# Tuning an antibody Fv against a Fusobacterium DUF4325 protein

The target, a DUF4325 domain-containing protein from Fusobacterium (possibly one domain of it): MKIKVFEIIGGQFAVSAEKGKTLYDSIVKNISLGEIPIILDFEGIEMTISTFFNLAYGELFKDYTEEEVEKLVKFENAKEISLSQIKQVKINALKLYRRGVD

The starting Fv: VH: QVQLQHSGGGLEQPGGSLRISCAASGFTSPFPLSSWVRQAPGKGLQWVSTIIDDDDSPHYADSVRGRFTVSRDTSKNMVYLQMNSLRVEDTALYYCVKTYGLRQFWGQGTLVTVSS VL: DIQMTQSPATLSVSPGETVTLSCRASQSVTYSPAWYRHKAGQAPMILVSGIFPRSSGAPARFSGSGYGTEFTLTITSLQSEDFAVYYCLQHSNGLWTFGQGTKVEVK

The predicted pose of the binder on its target:
């Protein structure tokens, strides 16, 4: 399933927790429908912050392993800074939710 | 632990009505999908209906469309199936199914018998 | 509407054997079907969920595969609880279509 992030959050600025929650809910709905993998298309997104990704992506690690999340969710057309934020959000989420990885 | 508790069910005559329900406990988030699946005696699993969490997208199998109505009460974590114009072929064990991401939870089912 | 056809209808096998069950879609599908085991007197159990070869909590002996119109469930080293009816399920846009089932019975 391809999700246009611009359409889900209603604009070019992915800069709030509320918009992150909106994207998260869309991801979980599509997983529940069996419409996986989910491709998050960042075309038209001008700015992202880590707070957005903490909610949209990081929260997934509460319920799914690193391997599962990487198979469920793919990113397209994301800027380098957004990819860096995604990487750091993943690292922090794994420490917070998956501490049995020792 | 997530538990699905069935209510309702029983015996009804053709043309009658019955409402069955399912309550979820032990889960903190709303379920994106709530579904009804039935199994008639000697038959396989048959999907009946699904209601999606955004509250306005019920889906029905052709065999029940126009006769059955699925609904939910989010505040009570309940899903309902209103069954009208019952037919003998609606006799089945009715399962409640709730889906959250990759997780799926099934109730034990409730028996609906439609006979003269 | 997509139809799901399972084969064989019945499979007679001995405990400890490896079996492969088939499910065919009437047209190519975007998302892989789920697989369920259904023992009499119990609720169905999901074994395979979409792109994952095995659902979380399912025994390791179950593995799903396939693409397009052809899908399989492989069960290695059959256990006593595996003598049951197996269903494949295709879902798209809120609609669910079960196959008619494959009964796996003791030889």
């Amino acid at each position: 399933m391809k999700i246009k992030v611009f359409e889900i959050i209603g604009g070019q600025f992915a800069v709030s927790a509320e918009k992150g929650k909106t994207l998260y809910d869309s991801i979980v709905k599509n997983i529940s429908l069996g419409e996986i993998p989910i491709i998050l298309d960042f075309e038209g997104i001008e700015m992202t912050i880590s707070t957005f990704f903490n909610l949209a992506y990081g929260e997934l690690f509460k319920d799914y392993t690193e391997e599962e999340v990487e198979k469920l969710v793919k990113f397209e057309n994301a800027k380098e800074i957004s990819l860096s934020q995604i990487k750091q959000v993943k690292i922090n989420a794994l420490k917070l939710y998956r501490r049995g990885v020792d | 632990q997530v538990q699905l508790q069935h209510s309702g069910g029983g015996l009804e005559q053709p043309g009658g009505s019955l409402r069955i329900s399912c309550a979820a406990s032990g889960f903190t988030s709303p379920f994106p999908l709530s579904s009804w699946v039935r199994q008639a005696p000697g038959k396989g699993l048959q999907w009946v209906s699904t209601i999606i969490d955004d509250d306005d997208s019920p889906h029905y199998a052709d065999s029940v469309r126009g006769r059955f109505t699925v609904s939910r009460d989010t505040s009570k974590n309940m899903v309902y199936l209103q069954m009208n114009s019952l037919r003998v072929e609606d006799t089945a064990l009715y399962y409640c199914v709730k889906t959250y991401g990759l997780r799926q939870f099934w109730g034990q089912g409730t028996l609906v018998t439609v006979s003269s | 509407d997509i139809q799901m056809t399972q084969s064989p209808a019945t499979l007679s096998v001995s405990p400890g054997e490896t079996v492969t069950l088939s499910c065919r879609a009437s047209q190519s599908v975007t998302y892989s079907p789920a697989w369920y085991r259904h023992k009499a007197g119990q609720a169905p159990m999901i074994l395979v969920s979409g792109i994952f070869p095995r659902s979380s909590g399912a025994p390791a002996r179950f593995s799903g595969s396939g693409y397009g119109t052809e899908f399989t469930l492989t069960i290695t080293s059959l256990q006593s609880e595996d003598f049951a009816v197996y269903y494949c399920l295709q879902h798209s846009n809120g609609l669910w279509t079960f196959g008619q089932g494959t009964k796996v019975e003791v030889k």

Numbering is sequential along each chain. Antibody residues carry VH or VL, and residues without a chain label belong to the target.

The site comprises a helical stretch from Tyr24 to Leu33, the following loop from Gly34 to Pro37, and a patch formed by Asp63, Tyr64, Glu68, Lys71 and Leu72. Initially, VH covers the helical stretch and reaches Tyr64 and Leu72, while VL meets the loop and the Glu68 side of the patch. All structures and effects here come from computation rather than experiment.

Each mutant is compared with the reference, meaning the best design so far, and its changes are kept only if it becomes the new reference.

## The VH loops

VH D56G with VH R103M ranks better and becomes the reference. VH position 56 has no stable contact either way, and VH Met103 only grazes Asp63, as the arginine does. VL Ile51 loses its packing on Lys71, so the contacts do not explain the gain.

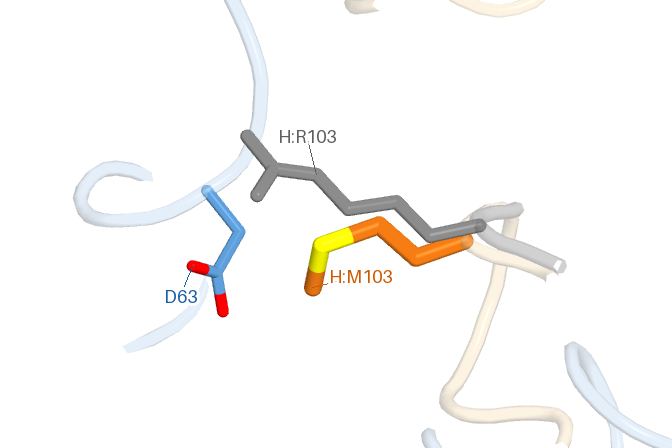
VH R103M near Asp63, with the old side chain gray, the new one orange and target residues blue. Only one of the repeated predictions is pictured each time, with dashes for its possible hydrogen bonds; some don't hold up in repeat predictions, and the text doesn't count them.

Combining VH P32A, Y100R and L102F is expected to reduce affinity greatly. The alanine gives up most of the proline's packing on Lys29 and Ser32. VH Arg100 still rests on Val28 but lacks the tyrosine's hydrogen bond to Tyr24. VH Phe102 keeps the leucine's partners, Ile31, Tyr64 and Leu72, yet loses the backbone hydrogen bond to Tyr64. Any of these losses could contribute.

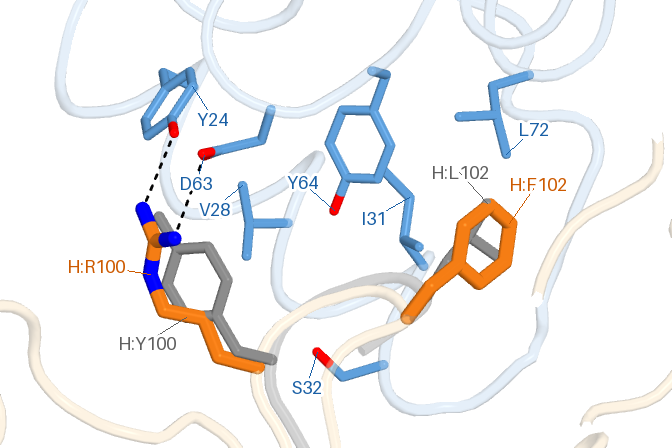
VH L102F and Y100R with Tyr24, Val28, Ile31, Tyr64 and Leu72.

## CDR-L1 and CDR-L2

VL Y31R with the framework change VL S49L ranks about the same. VL Tyr31 packs against Met1, Glu35 and Ile36 and hydrogen-bonds to the Met1 backbone. Arginine instead bonds to the Gly34 backbone and forms a salt bridge with Glu35, possibly an even trade. VL position 49 loses only a marginal contact with Ile36.

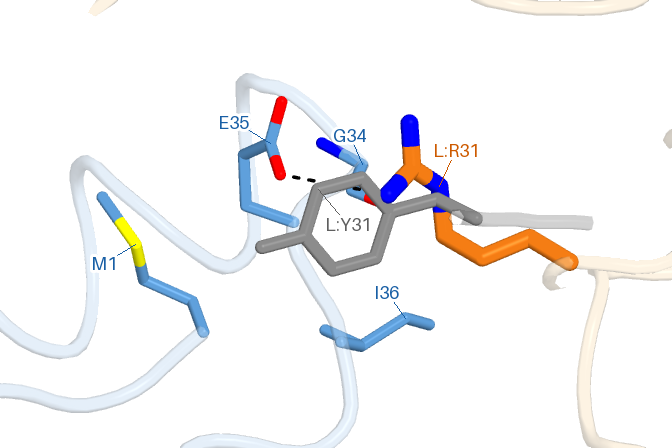
VL Y31R with Met1, Gly34, Glu35 and Ile36.

VL F52L leaves predicted affinity essentially unchanged. In this reference the phenylalanine lies against Lys71, while leucine reaches Glu67 and Glu68 too. An aromatic ring appears unnecessary here.

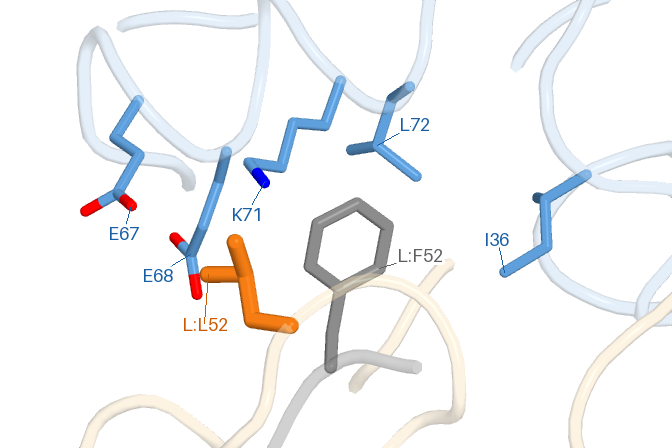
VL F52L with Ile36, Glu67, Glu68, Lys71 and Leu72.

## Around Asp63 and Glu35

VH S29R, VH T99V and VL N93G together are expected to enhance affinity, and this mutant becomes the reference. VH Arg29 forms a salt bridge with Asp63, where serine has no lasting contact. VH Val99 sits on Ser32 just as threonine does. VL Gly93 turns a glancing contact with Glu35 into a backbone hydrogen bond, perhaps because glycine allows more backbone conformations. Both new polar contacts are plausible contributors.

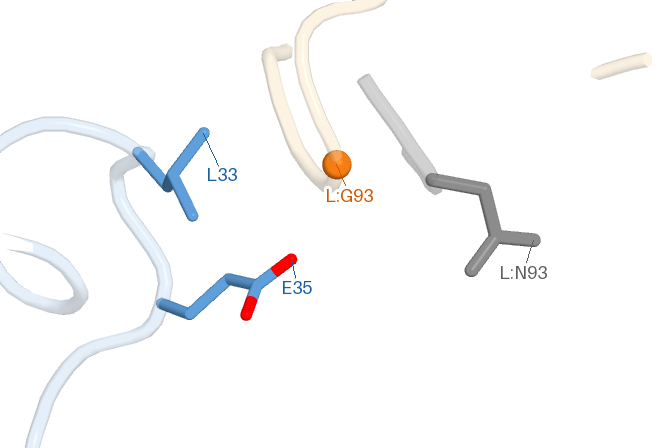
VL N93G beside Leu33 and Glu35.

## CDR-H3 and its neighbors

VH L102W ranks far worse. Leucine fits among Ile31, Tyr64 and Leu72, whereas tryptophan packs only on Tyr64 and loses the backbone hydrogen bond to it. The indole is probably too large for this hydrophobic spot.

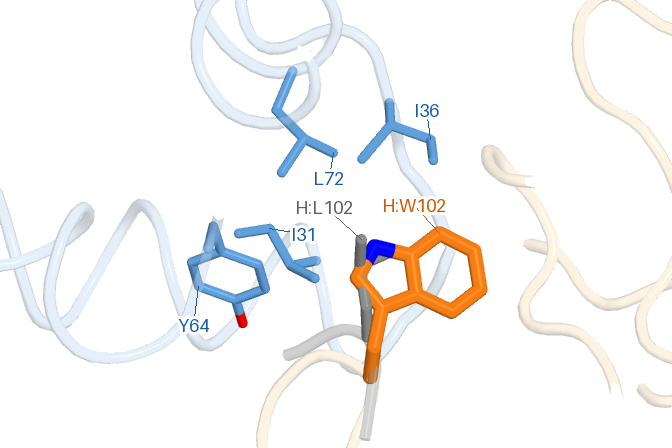
VH L102W with Ile31, Ile36, Tyr64 and Leu72.

The mutant carrying VH D54F and G101D ranks far worse. In the reference, VH Asp54 forms a salt bridge with Lys29 and VH Gly101 makes a backbone hydrogen bond to Ser32. The mutant cannot be placed reliably on the target, so a lost charge pair and crowding near the helix are only possible explanations.

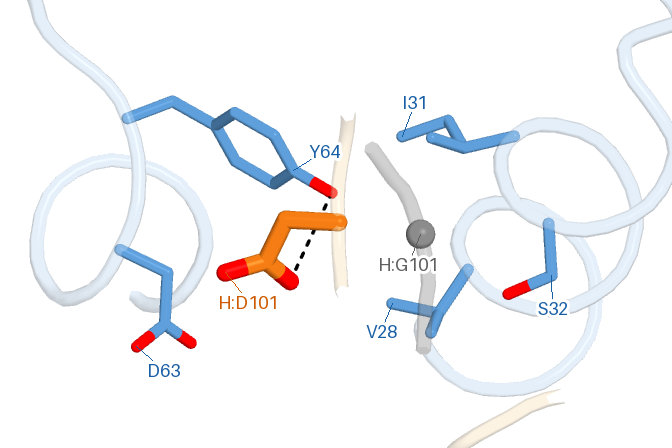
VH G101D with Val28, Ile31, Ser32, Asp63 and Tyr64.

With VH M103S, expected affinity stays about level. Methionine leans on Asp63 in this reference and serine does not, which suggests that this contact matters little.

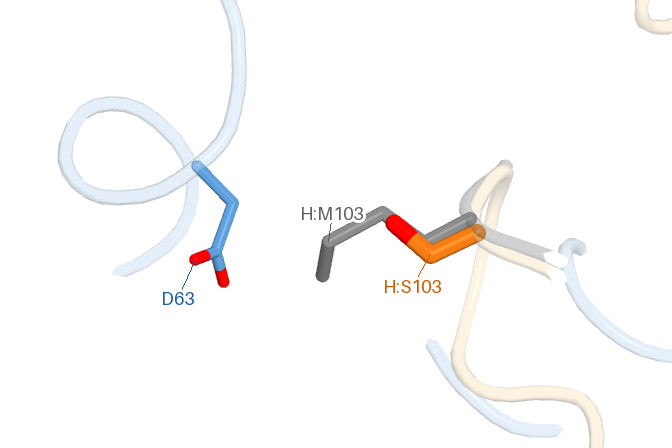
VH M103S near Asp63.

## CDR-L3 and the VH loops around Leu33

VH R29A plus VL H91T is expected to reduce affinity. Alanine removes the Asp63 salt bridge, and threonine loses the histidine's hydrogen bond to the Leu33 backbone. The bond from VL Ser92 to Glu35 also disappears. Extra CDR-L2 packing apparently cannot make up for these polar contacts.

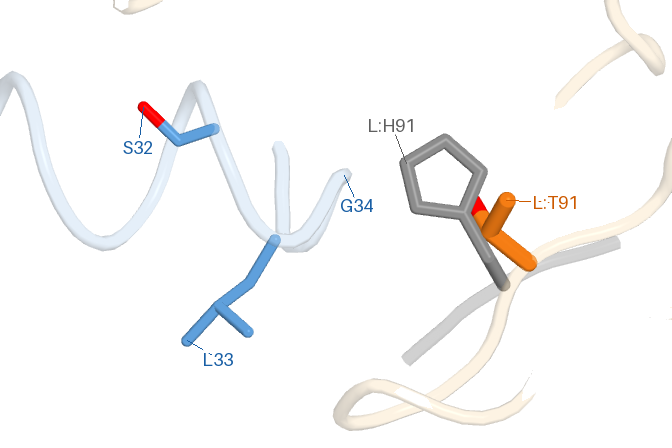
VL H91T with Ser32, Leu33 and Gly34.

Pairing VH I52F with VL S92D ranks worse. Phenylalanine packs against Lys29 and Leu33, which isoleucine only brushes, but VL Asp92 loses the serine's hydrogen bond to Glu35. Repulsion between the carboxylates is a reasonable guess, although neither change is tested alone.

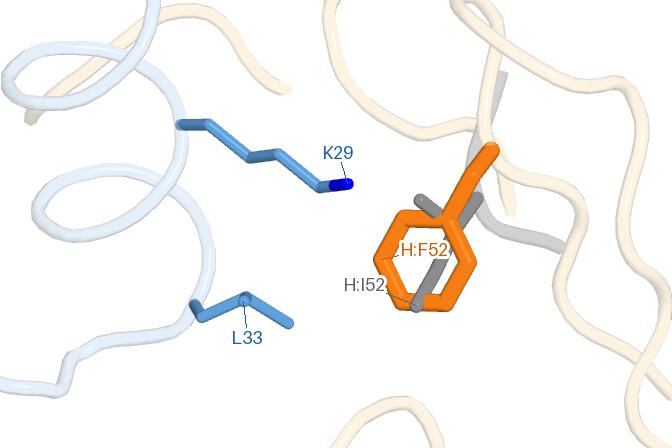
VH I52F beside Lys29 and Leu33.

VH L33Y with VL S92Y and G93W is expected to reduce affinity sharply. VH Tyr33 adds Ser32 to the leucine's contact with Leu33, and VL Trp93 lies against Met1 and Glu35. However, both VL positions lose their hydrogen bonds to Glu35, and VL Tyr92 finds no stable partner. Bulk seems a poor substitute for those bonds.

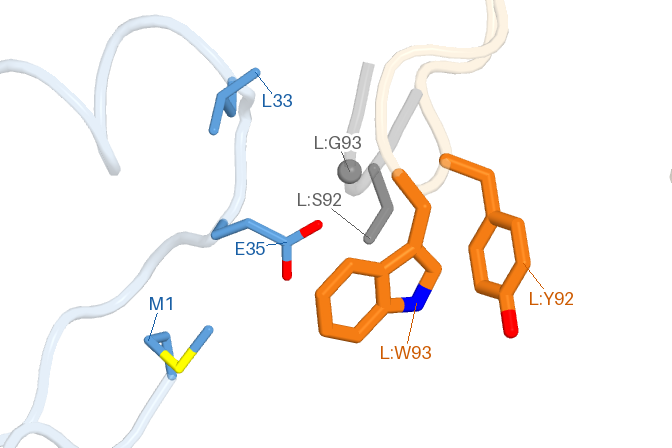
VL G93W and S92Y with Met1, Leu33 and Glu35.

VH L33A alone makes little difference to the ranking. Alanine gives up most of the packing on target Leu33, while VL His91 and VL Gly93 gain contacts with that residue and may compensate.

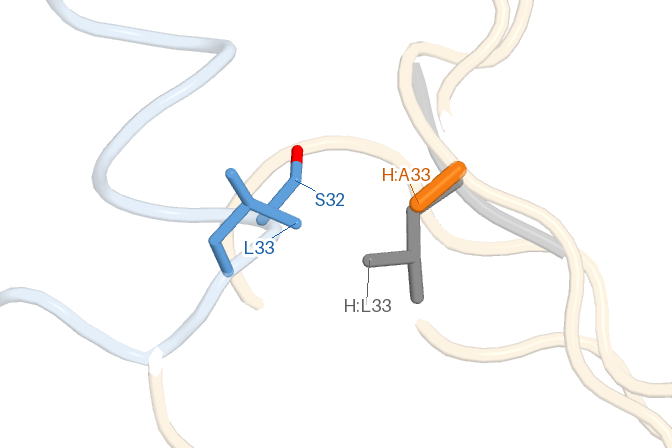
VH L33A beside target Ser32 and Leu33.

VH R29W with VL G50D and H91L ranks far worse. The Asp63 salt bridge goes, and VL Asp50 loses the glycine's faint contact with Ile36. VL Leu91 packs on Leu33 and Gly34 but cannot replace the histidine's hydrogen bond. The disturbance extends to CDR-H3, where VH Tyr100 loses its bond to Tyr24 and VH Leu102 leaves Leu72.

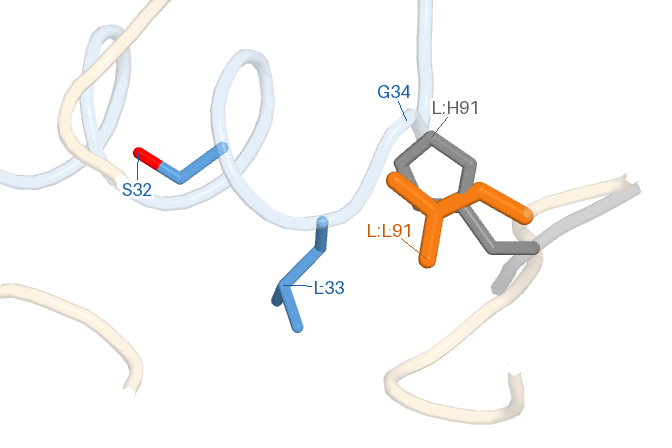
VL H91L with Ser32, Leu33 and Gly34.

Together, VH L33W, VL G50L and VL S56K are expected to reduce affinity substantially. Tryptophan adds packing on Ser32 and leucine on Ile36, but the lysine, replacing a serine that skims Glu68, puts a positive charge near Arg98. VL Ser92 and VL Gly93 also lose their bonds to Glu35. Either repulsion or crowding could be responsible.

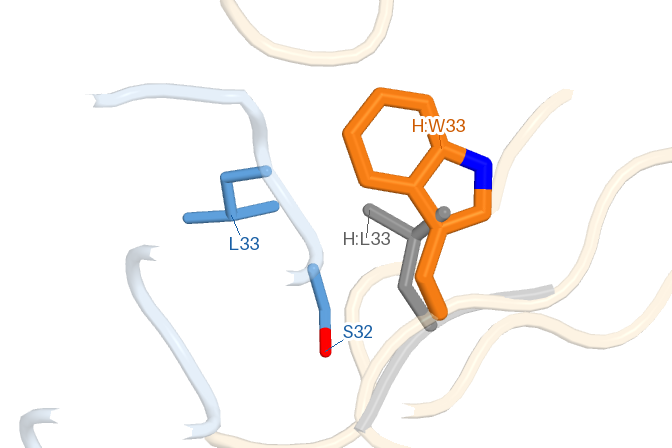
VH L33W beside target Ser32 and Leu33.

## The Ile36 loop and the Tyr64 patch

VL Y31G with VL P53T ranks far worse. Glycine removes the tyrosine's bond to the Met1 backbone and nearly all its packing on Met1 and Gly34 through Ile36. VL Thr53 gains contact with Glu68, but the Fv shifts on the target, possibly because the ring no longer supports it.

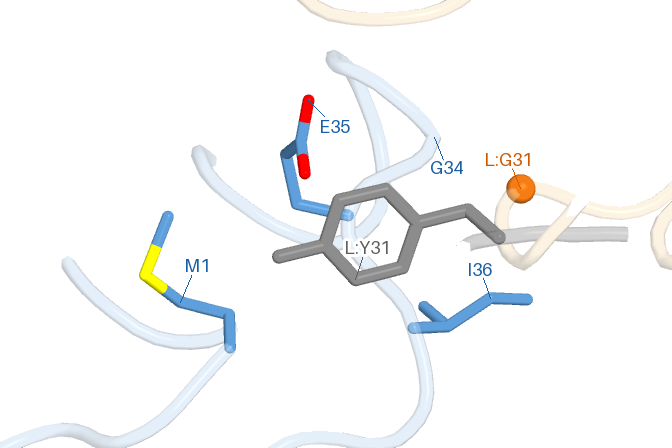
VL Y31G with Met1, Gly34, Glu35 and Ile36.

On its own, VH L102Q is expected to reduce affinity greatly. Glutamine retains the contacts with Ile31 and Tyr64, including the backbone hydrogen bond, but loses Leu72. Its polar amide probably suits these hydrophobic surroundings poorly, even though its size is close to leucine's.

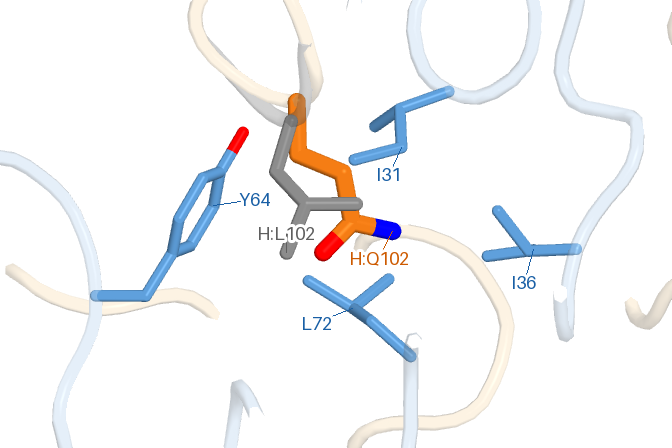
VH L102Q with Ile31, Ile36, Tyr64 and Leu72.

The combination of VH L33H, VL Y31H and VL F52Q ranks far worse. The histidines bond to the backbones of Ser32 and Gly34, respectively. However, VL His31 lacks the tyrosine's contacts with Met1 and Glu35, and VL Gln52 loses a backbone hydrogen bond to Lys71. The individual effects cannot be separated.

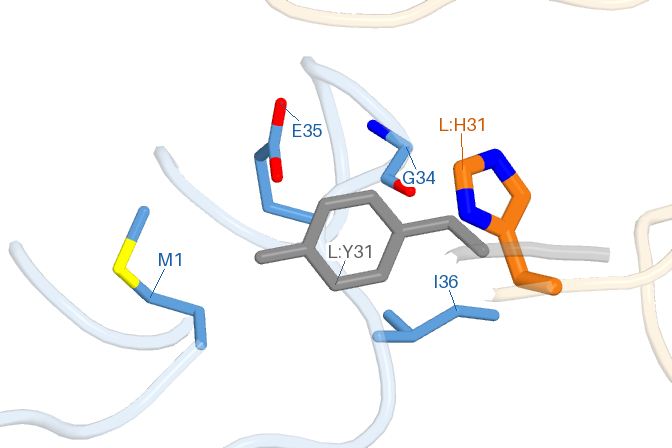
VL Y31H with Met1, Gly34, Glu35 and Ile36.

VL P53H is expected to enhance affinity and becomes the reference. Proline hardly reaches Lys71, whereas histidine packs against Tyr64 and Glu68 and hydrogen-bonds to Glu68. A polar ring seems well matched to this aromatic and acidic pair. CDR-L1 also adjusts, bonding to the backbones of Gly34 and Ile36 while VL Tyr31 gives up packing on Gly34 and Glu35.

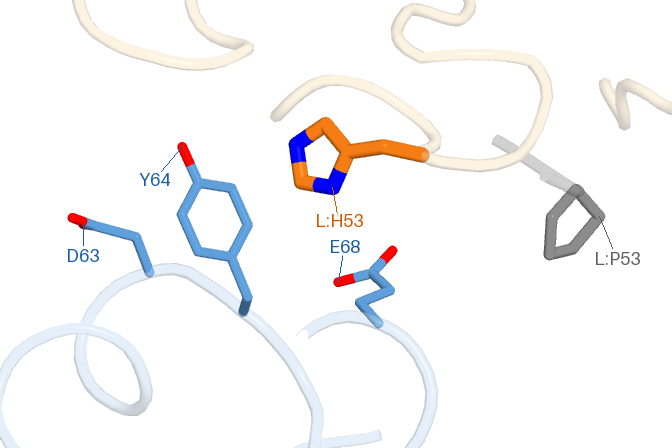
VL P53H with Asp63, Tyr64 and Glu68, the old binder laid onto the new pose.

## What this target wants

The best design carries VH S29R, D56G, T99V and R103M with VL P53H and N93G. It ranks far better than the starting Fv, and its interface is modelled with confidence.

Its sequence: VH: QVQLQHSGGGLEQPGGSLRISCAASGFTRPFPLSSWVRQAPGKGLQWVSTIIDDDGSPHYADSVRGRFTVSRDTSKNMVYLQMNSLRVEDTALYYCVKVYGLMQFWGQGTLVTVSS VL: DIQMTQSPATLSVSPGETVTLSCRASQSVTYSPAWYRHKAGQAPMILVSGIFHRSSGAPARFSGSGYGTEFTLTITSLQSEDFAVYYCLQHSGGLWTFGQGTKVEVK

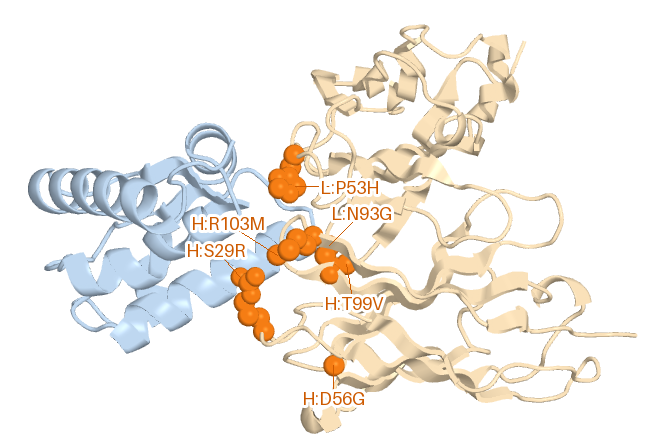
The final complex, with the target pale blue, the binder pale orange and side chains that differ from the start as orange spheres.

The predictions favor a medium-sized aliphatic side chain at VH position 102, where leucine meets Ile31, Tyr64 and Leu72, and a histidine at VL position 53, facing Tyr64 and Glu68. Both preferences rest on single changes.

Less directly, combined changes favor keeping the charge pairs of VH Arg29 with Asp63 and VH Asp54 with Lys29. They also support VH Pro32, VH Tyr100 and VH Gly101 along the helix, and a large side chain such as tyrosine or arginine at VL position 31. In CDR-L3, the preferred residues supply hydrogen bonds: VL His91 to the Leu33 backbone, and the small VL Ser92 and VL Gly93 to Glu35. There is more freedom at VH positions 33 and 103 and VL position 52, which tolerate alanine, serine and leucine, respectively.

The predictions argue against bulky or polar replacements for VH Leu102, large or acidic residues in CDR-L3 near Glu35, and extra packing gained at the cost of established hydrogen bonds.